The target was the tail assembly protein from Phobosvirus.

Target sequence: MTDNLEGVKVTVSDARAAGFCAAGMVKYLKDRGLSYRTLRDEGFDAAHLASFGDANFDKAVEVAVARTTAAQGADQ

Starting antibody Fv, with heavy (HC) and light (LC) chains each numbered sequentially: VH: QVQLQQPGAELVKPGASVKLSCKASGYTFDLNHMHWVKQRPGRGLEWIGRILLAYDITAYNEKFKSKATLQVDKPSSTAYMQLSSLTSEDSAVYYCARSNSLYPGILQYWGQGTTLTVSS VL: QAVVTQESALTTSPGETVTLTCRSSTGAVTTSNNANWVQEKPDHLFTGLIGGTSNRAPGVPARFSGSLIGDKAALTITGGQTEDEAIYFCALQYGPSEVFGGGTKLTVL

Here is the predicted structure of the unmutated complex.
């Protein structure tokens, strides 16, 4: 299991699993200079999101790391 | 109870580098950030940067990007800040401070500070 | 670079309510600035009081509250006490960056 965030993307599904509600997510992101459309269409780099020092973003990063780690283990 | 232990003082020569330590105890390792703050006598506080303990993700005040490097040693629960190319302007008290994921946005626990003196 | 401005000094009396403010040079303070309030007592004793504009740290007395008032972040001490005499710093977050104000020295007479 890697502890670095290189190549890890945070998706809208990761954010939902971390506890963000849809309505609150749009405003929360916009207030912090981030776009819901970017999250929906591309995802955010986990390292970038973690750099905000935001506890809710950190929870979403943890979800994305866990998902990415599980997928890598399944490949070999 | 969370405690952050810093050495009381460091004396170094101009042009040298120094690595200031901040040892954490009494906490559950989770998604926490360690912040570093500079206080000069008669002047306010300057935020230097922070590091996310789990992943070594950093953010820096632009003013300090070429001066400070933040690191963590997870086995010893110790955060470090290296300051390079020291000058008299780096003489200050340096604090580590910690936020907690359960109470987001709060710099709840502070070290006692390390007084750094840069003198020939 | 943003400048964060606080009153340099305020005086209050035991039992009175006092409000400290925190202004941003970039415009109105909002919840996205995640206003923090930190207390400094003698011998460099720092304690975090409020974060995320209004979230009180555990163990902090209920007389301390955080809010937005007009264009500023505010720390209100309701029924101040003599032990509240201290220097109070606010910090505002701008994206990944944080900026401290100059601090307010509160005297309780």
């Amino acid at each position: 299991m890697t502890d670095n965030l290189e190549g890890v993307k945070v998706t809208v599904s990761d954010a939902r699993a971390a506890g963000f509600c849809a309505a609150g997510m749009v405003k929360y992101l916009k207030d912090r200079g981030l776009s819901y459309r970017t999250l929906r269409d591309e995802g955010f780099d986990a390292a970038h999101l973690a750099s905000f020092g935001d506890a809710n973003f950190d929870k979403a990063v943890e979800v994305a790391v866990a998902r990415t780690t599980a997928a890598q283990g399944a490949d070999q | 109870q969370v405690q952050l232990q810093q050495p009381g003082a460091e004396l170094v020569k101009p042009g040298a580098s120094v690595k200031l330590s901040c040892k954490a105890s009494g906490y559950t390792f989770d998604l926490n950030h360690m912040h570093w703050v500079k206080q000069r006598p008669g002047r306010g506080l300057e935020w230097i940067g922070r590091i996310l303990l789990a992943y070594d993700i950093t953010a820096y005040n632009e003013k300090f990007k070429s001066k400070a490097t933040l690191q963590v040693d997870k086995p010893s629960s110790t955060a470090y800040m290296q300051l390079s190319s020291l000058t008299s302007e780096d003489s200050a008290v340096y604090y580590c401070a910690r936020s907690n994921s359960l109470y987001p946005g709060i710099l709840q626990y502070w070290g006692q500070g390390t007084t750094l003196t840069v003198s020939s | 670079q943003a400048v964060v401005t606080q009153e340099s000094a305020l005086t209050t009396s035991p039992g009175e309510t006092v409000t400290l403010t925190c202004r941003s040079s970039t415009g109105a303070v909002t919840t996205s600035n995640n206003a923090n309030w930190v207390q400094e007592k003698p011998d460099h004793l720092f304690t975090g009081l409020i974060g995320g504009t209004s979230n009180r740290a555990p163990g902090v007395p209920a007389r301390f509250s955080g809010s937005l008032i007009g264009d500023k972040a505010a720390l209100t001490i309701t029924g101040g006490q003599t032990e509240d005499e201290a220097i109070y710093f606010c910090a505002l977050q701008y994206g990944p960056s944080e900026v401290f104000g100059g601090g307010t020295k509160l005297t309780v007479l």

Every structure and binding outcome here came from computation, and none was measured.

Round 1 tried LC Gly95Leu, which was predicted to bind worse than the starting design, the initial template. This CDR-L3 glycine had only grazed target Phe52. The variant could not be placed reliably, so its contacts offered no explanation, though the loop may have needed glycine's small size or flexibility.

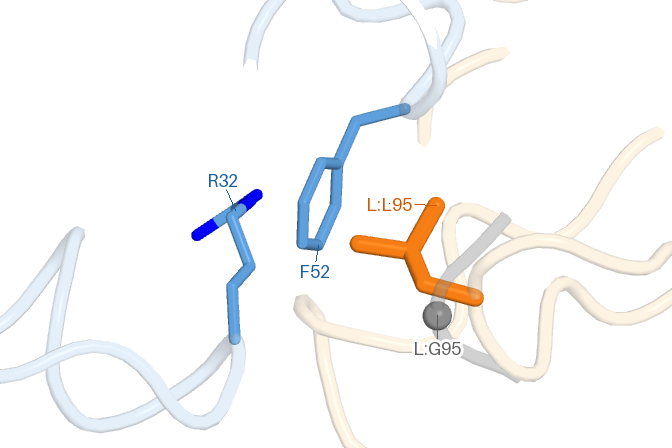
LC Gly95Leu overlaid on the template's pose near target Arg32 and Phe52, with the old side chain gray, the new one orange and target residues blue. Throughout, dashed lines are the polar contacts of just the one model drawn; the description keeps to bonds found in a majority of the models.

In round 2, LC Ser32Leu underperformed in silico. The CDR-L1 serine had rested against target Asp31 and hydrogen-bonded to its backbone. The variant's position was uncertain, but a greasy leucine was plausibly a poor fit for this polar spot.

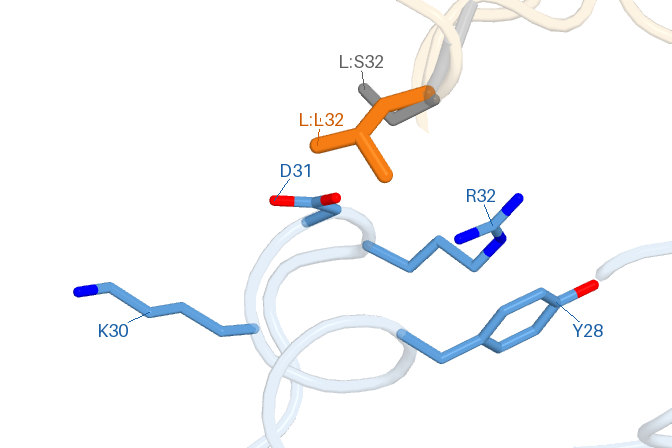
LC Ser32Leu overlaid on the template's pose near target Tyr28, Lys30, Asp31 and Arg32.

LC Asn34His, in round 3, was predicted to bind worse. The CDR-L1 asparagine had lightly brushed target Arg32 and Asp54. No dependable arrangement emerged for the variant, leaving the cause unclear.

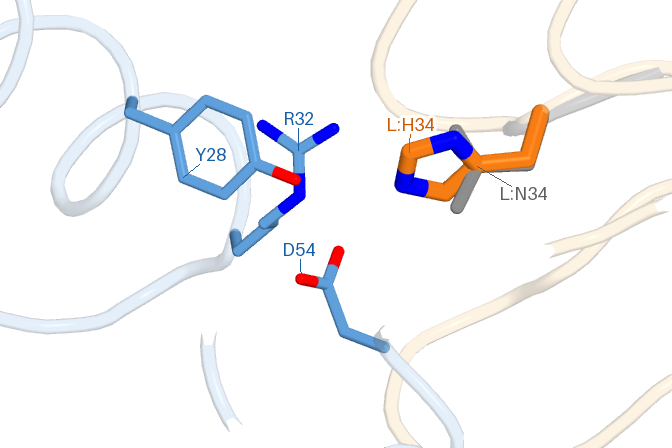
LC Asn34His overlaid on the template's pose near target Tyr28, Arg32 and Asp54.

Round 4 brought LC Thr31Val, which made no real difference in silico. The CDR-L1 threonine had skimmed target Asp31 and Arg32, and valine skimmed only Arg32, so the hydroxyl seemed dispensable. LC Asn34 gained a hydrogen bond to target Asp54, but the template stayed.

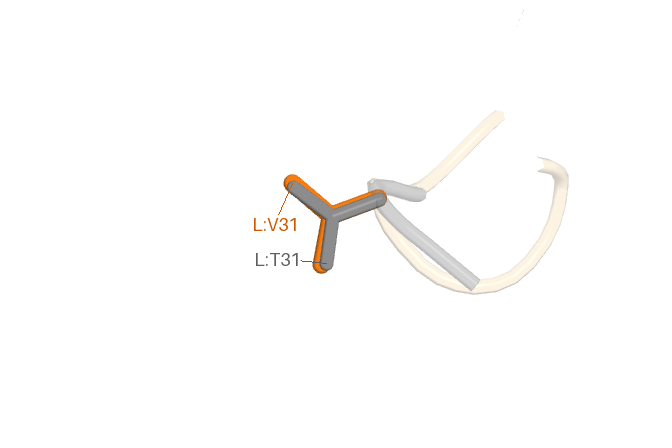
LC Thr31Val, with the template overlaid on the new pose.

Round 5 paired HC Tyr55Phe with LC Thr31Ser, and the pair underperformed in silico. The CDR-H2 tyrosine had lain against target Asp3, Leu5, Glu62 and Val65 and hydrogen-bonded to Glu62, whereas the threonine was peripheral. Losing that bond was a plausible cause, but the variant's placement was unreliable and the edits could not be separated.

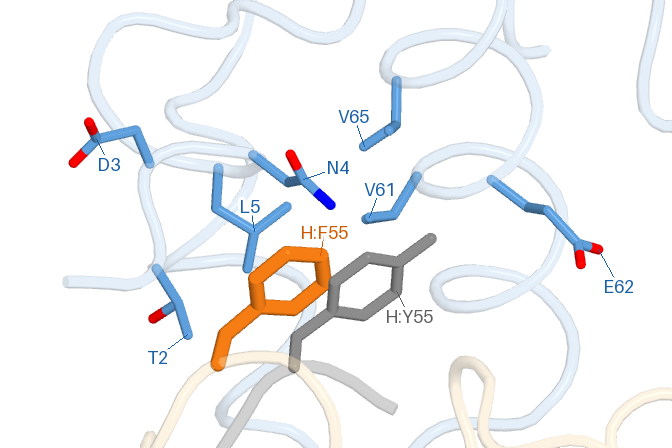
HC Tyr55Phe among target Thr2, Asp3, Asn4, Leu5, Val61, Glu62 and Val65.

HC Leu31Phe and HC Arg50Ser, together in round 6, left predicted binding about level. In CDR-H1, phenylalanine kept leucine's contacts with target Asp58 and Glu62 and added Val61. In CDR-H2, serine gave up arginine's hydrogen bonds to the backbone of target Ser51 and Phe52, and its contact with Gly53. A gain may have offset a loss, and neither edit was kept.

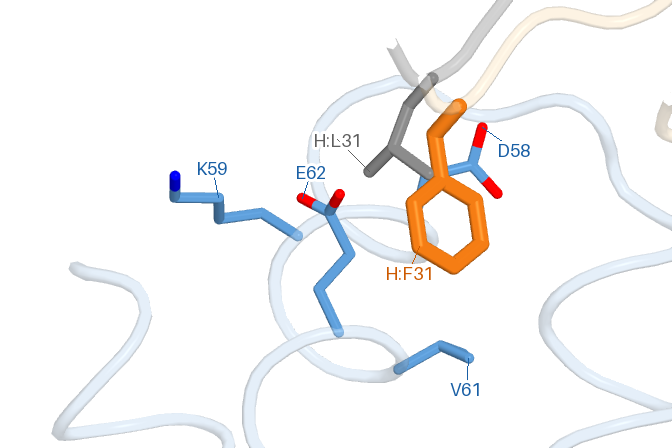
HC Leu31Phe beside target Asp58, Lys59, Val61 and Glu62.

Round 7 combined LC Asn34His with LC Pro96Ala and roughly matched the template in silico. The histidine hydrogen-bonded to target Tyr28, Arg32 and Asp54, while the CDR-L3 alanine, like proline, only grazed target Ser51 and Phe52. Given round 3, histidine's effect apparently depended on its surroundings. The new bonds brought no net benefit, and the template was unchanged.

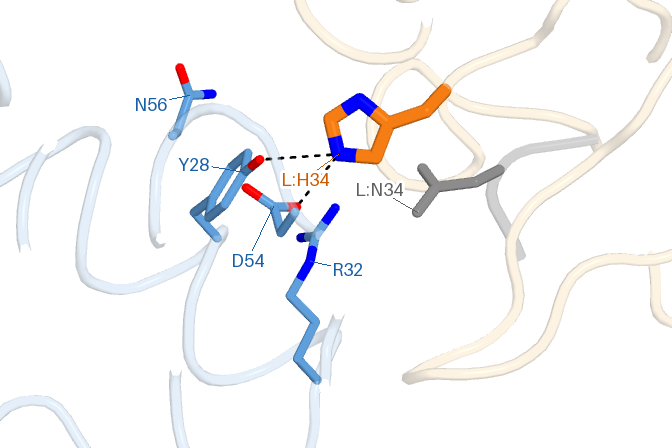
LC Asn34His beside target Tyr28, Arg32, Asp54 and Asn56.

In round 8, HC Pro104Tyr was predicted to bind better and became the template. Oddly, the CDR-H3 tyrosine made less contact with target Ala55 than proline had. However, HC Ser101 now sat against target Asp58 and hydrogen-bonded to it, suggesting that removing the rigid proline let the loop settle differently. That may have outweighed HC Asp30 approaching the like-charged target Glu62, and LC Ser32 losing its bond to target Asp31.

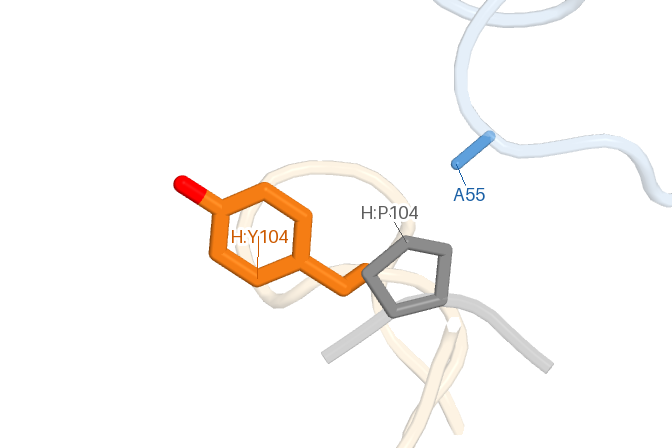
HC Pro104Tyr next to target Ala55.

Round 9 made HC Ala54Lys and HC Tyr103Leu, which outperformed the template in silico and were carried forward. The CDR-H2 alanine had hardly reached target Asp3, but lysine formed a salt bridge with Glu62 on an acidic helix face. Neither side chain at HC 103 held a lasting contact, although neighboring HC Leu102 gained one with target Lys59. The salt bridge was the likelier contributor, but neither edit was tested alone.

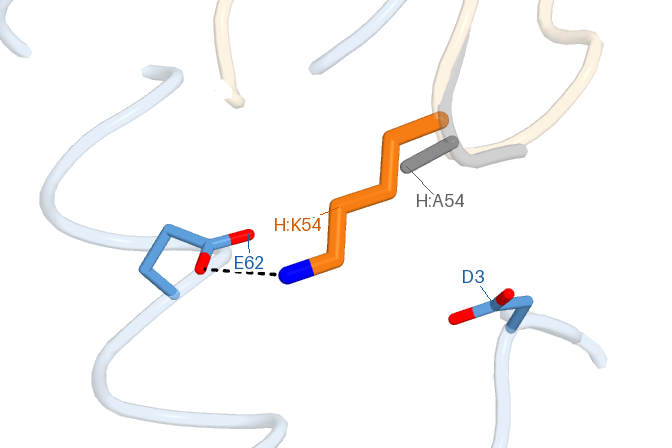
HC Ala54Lys near target Asp3 and Glu62.

With HC His33Tyr and HC Leu102Trp, round 10 produced no clear change in predicted binding. The CDR-H1 tyrosine preserved histidine's hydrogen bond to target Asp58, added one to the Ala50 backbone and touched Gly53. Tryptophan leaned on target Lys59 as leucine had. The larger side chains were tolerated but not adopted.

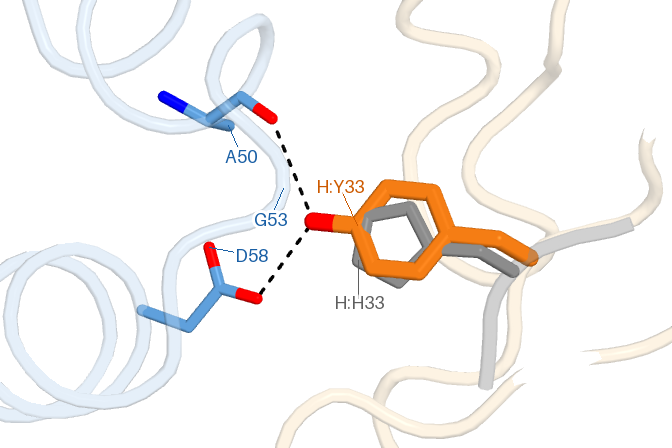
HC His33Tyr beside target Ala50, Gly53 and Asp58.

HC Thr58Ile, in round 11, was neutral in silico and was set aside. Both side chains at this CDR-H2 position made only glancing contact with target Ser51, so extra hydrophobic surface probably had little to bury against.

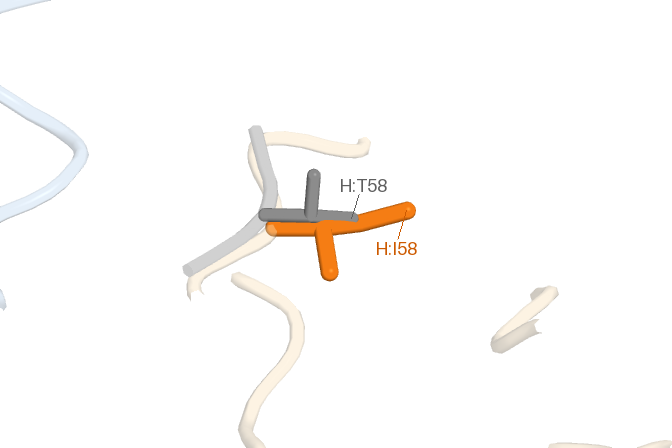
Close-up of HC Thr58Ile.

Round 12 tested HC Tyr55Phe alone, and it was predicted to bind worse. The ring still lay against target Asp3 and Leu5 and now met Val65, but both the packing and the hydrogen bond with Glu62 disappeared. Since only a hydroxyl had been removed, that bond probably helped anchor the ring, consistent with round 5.

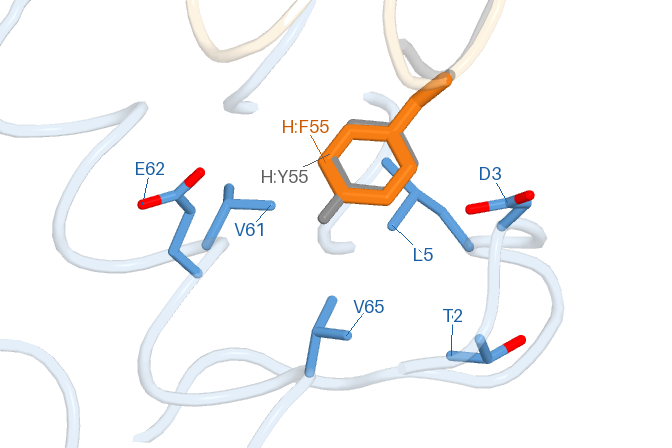
HC Tyr55Phe among target Thr2, Asp3, Leu5, Val61, Glu62 and Val65.

In round 13, HC Thr58Asn performed much like the template in silico and was not kept. Asparagine also just skimmed target Ser51. With polar and nonpolar replacements equally uneventful, the position appeared to contribute little.

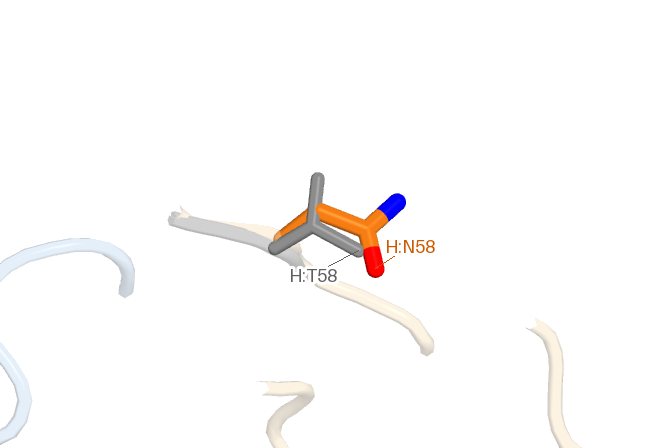
Close-up of HC Thr58Asn.

Round 14 joined HC Leu31Tyr with HC Ile57Val, a pair that was predicted to bind better and formed the next template. Tyrosine covered target Lys59 as well as Asp58 and Glu62, and a ring with a polar tip plausibly suited those charged side chains. The smaller CDR-H2 valine let go of target Leu5 but retained Ala47, Ala50 and Ser51, while HC His33 regained contact with target Gly53. Either edit could have been responsible.

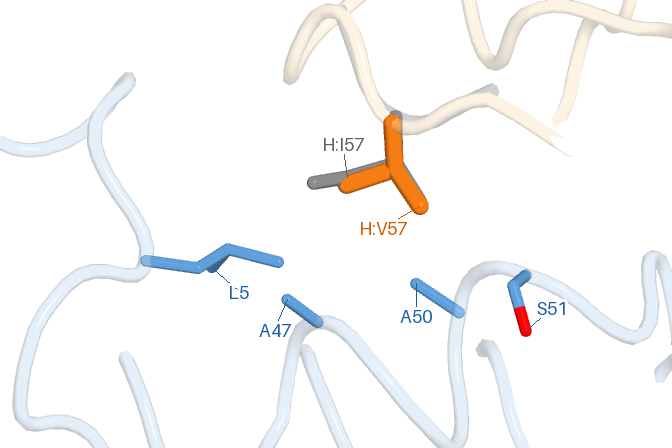
HC Ile57Val near target Leu5, Ala47, Ala50 and Ser51.

HC Arg50Phe, in round 15, underperformed by a wide margin in silico. The ring lay against target Ser51, Phe52 and Gly53 but could not replace arginine's backbone hydrogen bonds. HC Lys74 also lost its salt bridge to target Asp3. Serine had dropped the same backbone bonds in round 6 without a net penalty, so either the accompanying edit had compensated there, or a rigid nonpolar ring against polar backbone carried an extra cost.

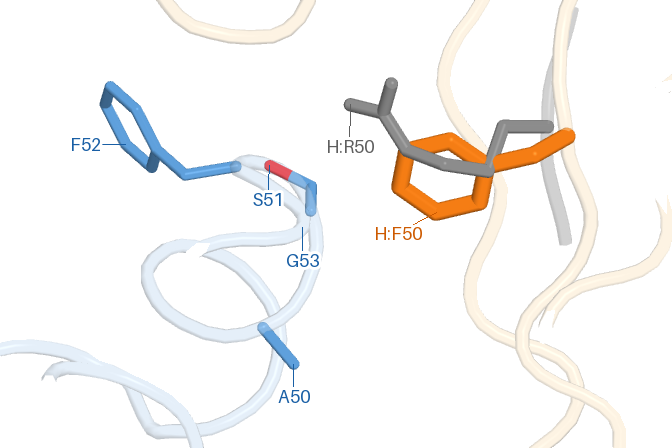
HC Arg50Phe beside target Ala50, Ser51, Phe52 and Gly53.

In round 16, HC Leu52Asn outperformed the template in silico and was kept. The CDR-H2 leucine had only brushed target Ala50 and Asp58, whereas asparagine hydrogen-bonded to the Ala50 backbone, probably satisfying a polar group that leucine could not. HC Arg50, Tyr55 and Ser101 added contacts with target Phe52, Val61 and Asp54, respectively, while HC Leu102 left target Lys59.

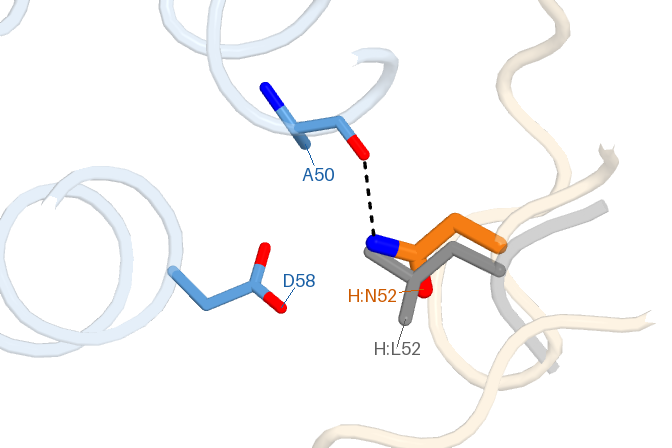
HC Leu52Asn near target Ala50 and Asp58.

That design was the best overall, with a confidently modelled interface and far better predicted binding than the start. It carried HC Leu31Tyr, Leu52Asn, Ala54Lys, Ile57Val, Tyr103Leu and Pro104Tyr, with the LC unchanged.

Final sequence: VH: QVQLQQPGAELVKPGASVKLSCKASGYTFDYNHMHWVKQRPGRGLEWIGRINLKYDVTAYNEKFKSKATLQVDKPSSTAYMQLSSLTSEDSAVYYCARSNSLLYGILQYWGQGTTLTVSS VL: QAVVTQESALTTSPGETVTLTCRSSTGAVTTSNNANWVQEKPDHLFTGLIGGTSNRAPGVPARFSGSLIGDKAALTITGGQTEDEAIYFCALQYGPSEVFGGGTKLTVL

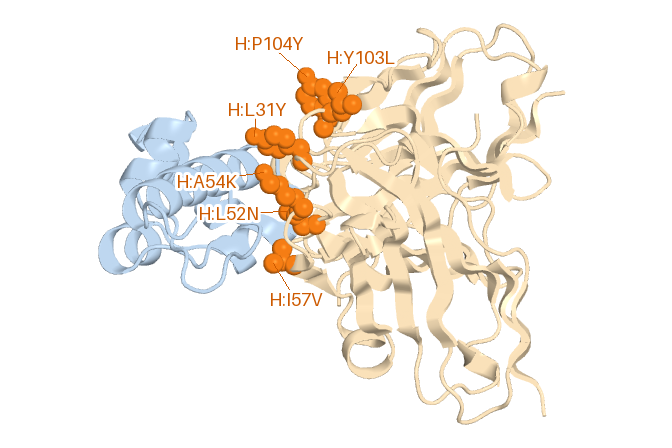
The final complex, with the target pale blue, the binder pale orange and the changed side chains as orange spheres.

The predictions favored hydrogen-bond donors facing the target backbone from Ala50 to Phe52, supplied by HC Asn52, HC Arg50 and LC Gln93. They also favored polar or positive partners for the target's acids: HC His33 and Ser101 for Asp58, HC Lys54 and the HC Tyr55 hydroxyl for Glu62, and framework HC Lys74 for Asp3. Around these, HC Tyr31 lay along the charged helix, the HC Tyr55 ring covered target Leu5, Val61 and Val65, and a compact HC Val57 sufficed against target Ala47 and Ala50. Tyrosine was preferred to proline at HC 104, apparently through its effect on the loop.

The predictions disfavored phenylalanine at HC 55 and especially HC 50, leucine at LC 32 or LC 95, and histidine at LC 34 on its own. Edits at peripheral HC 58, or valine at LC 31, offered no predicted gain.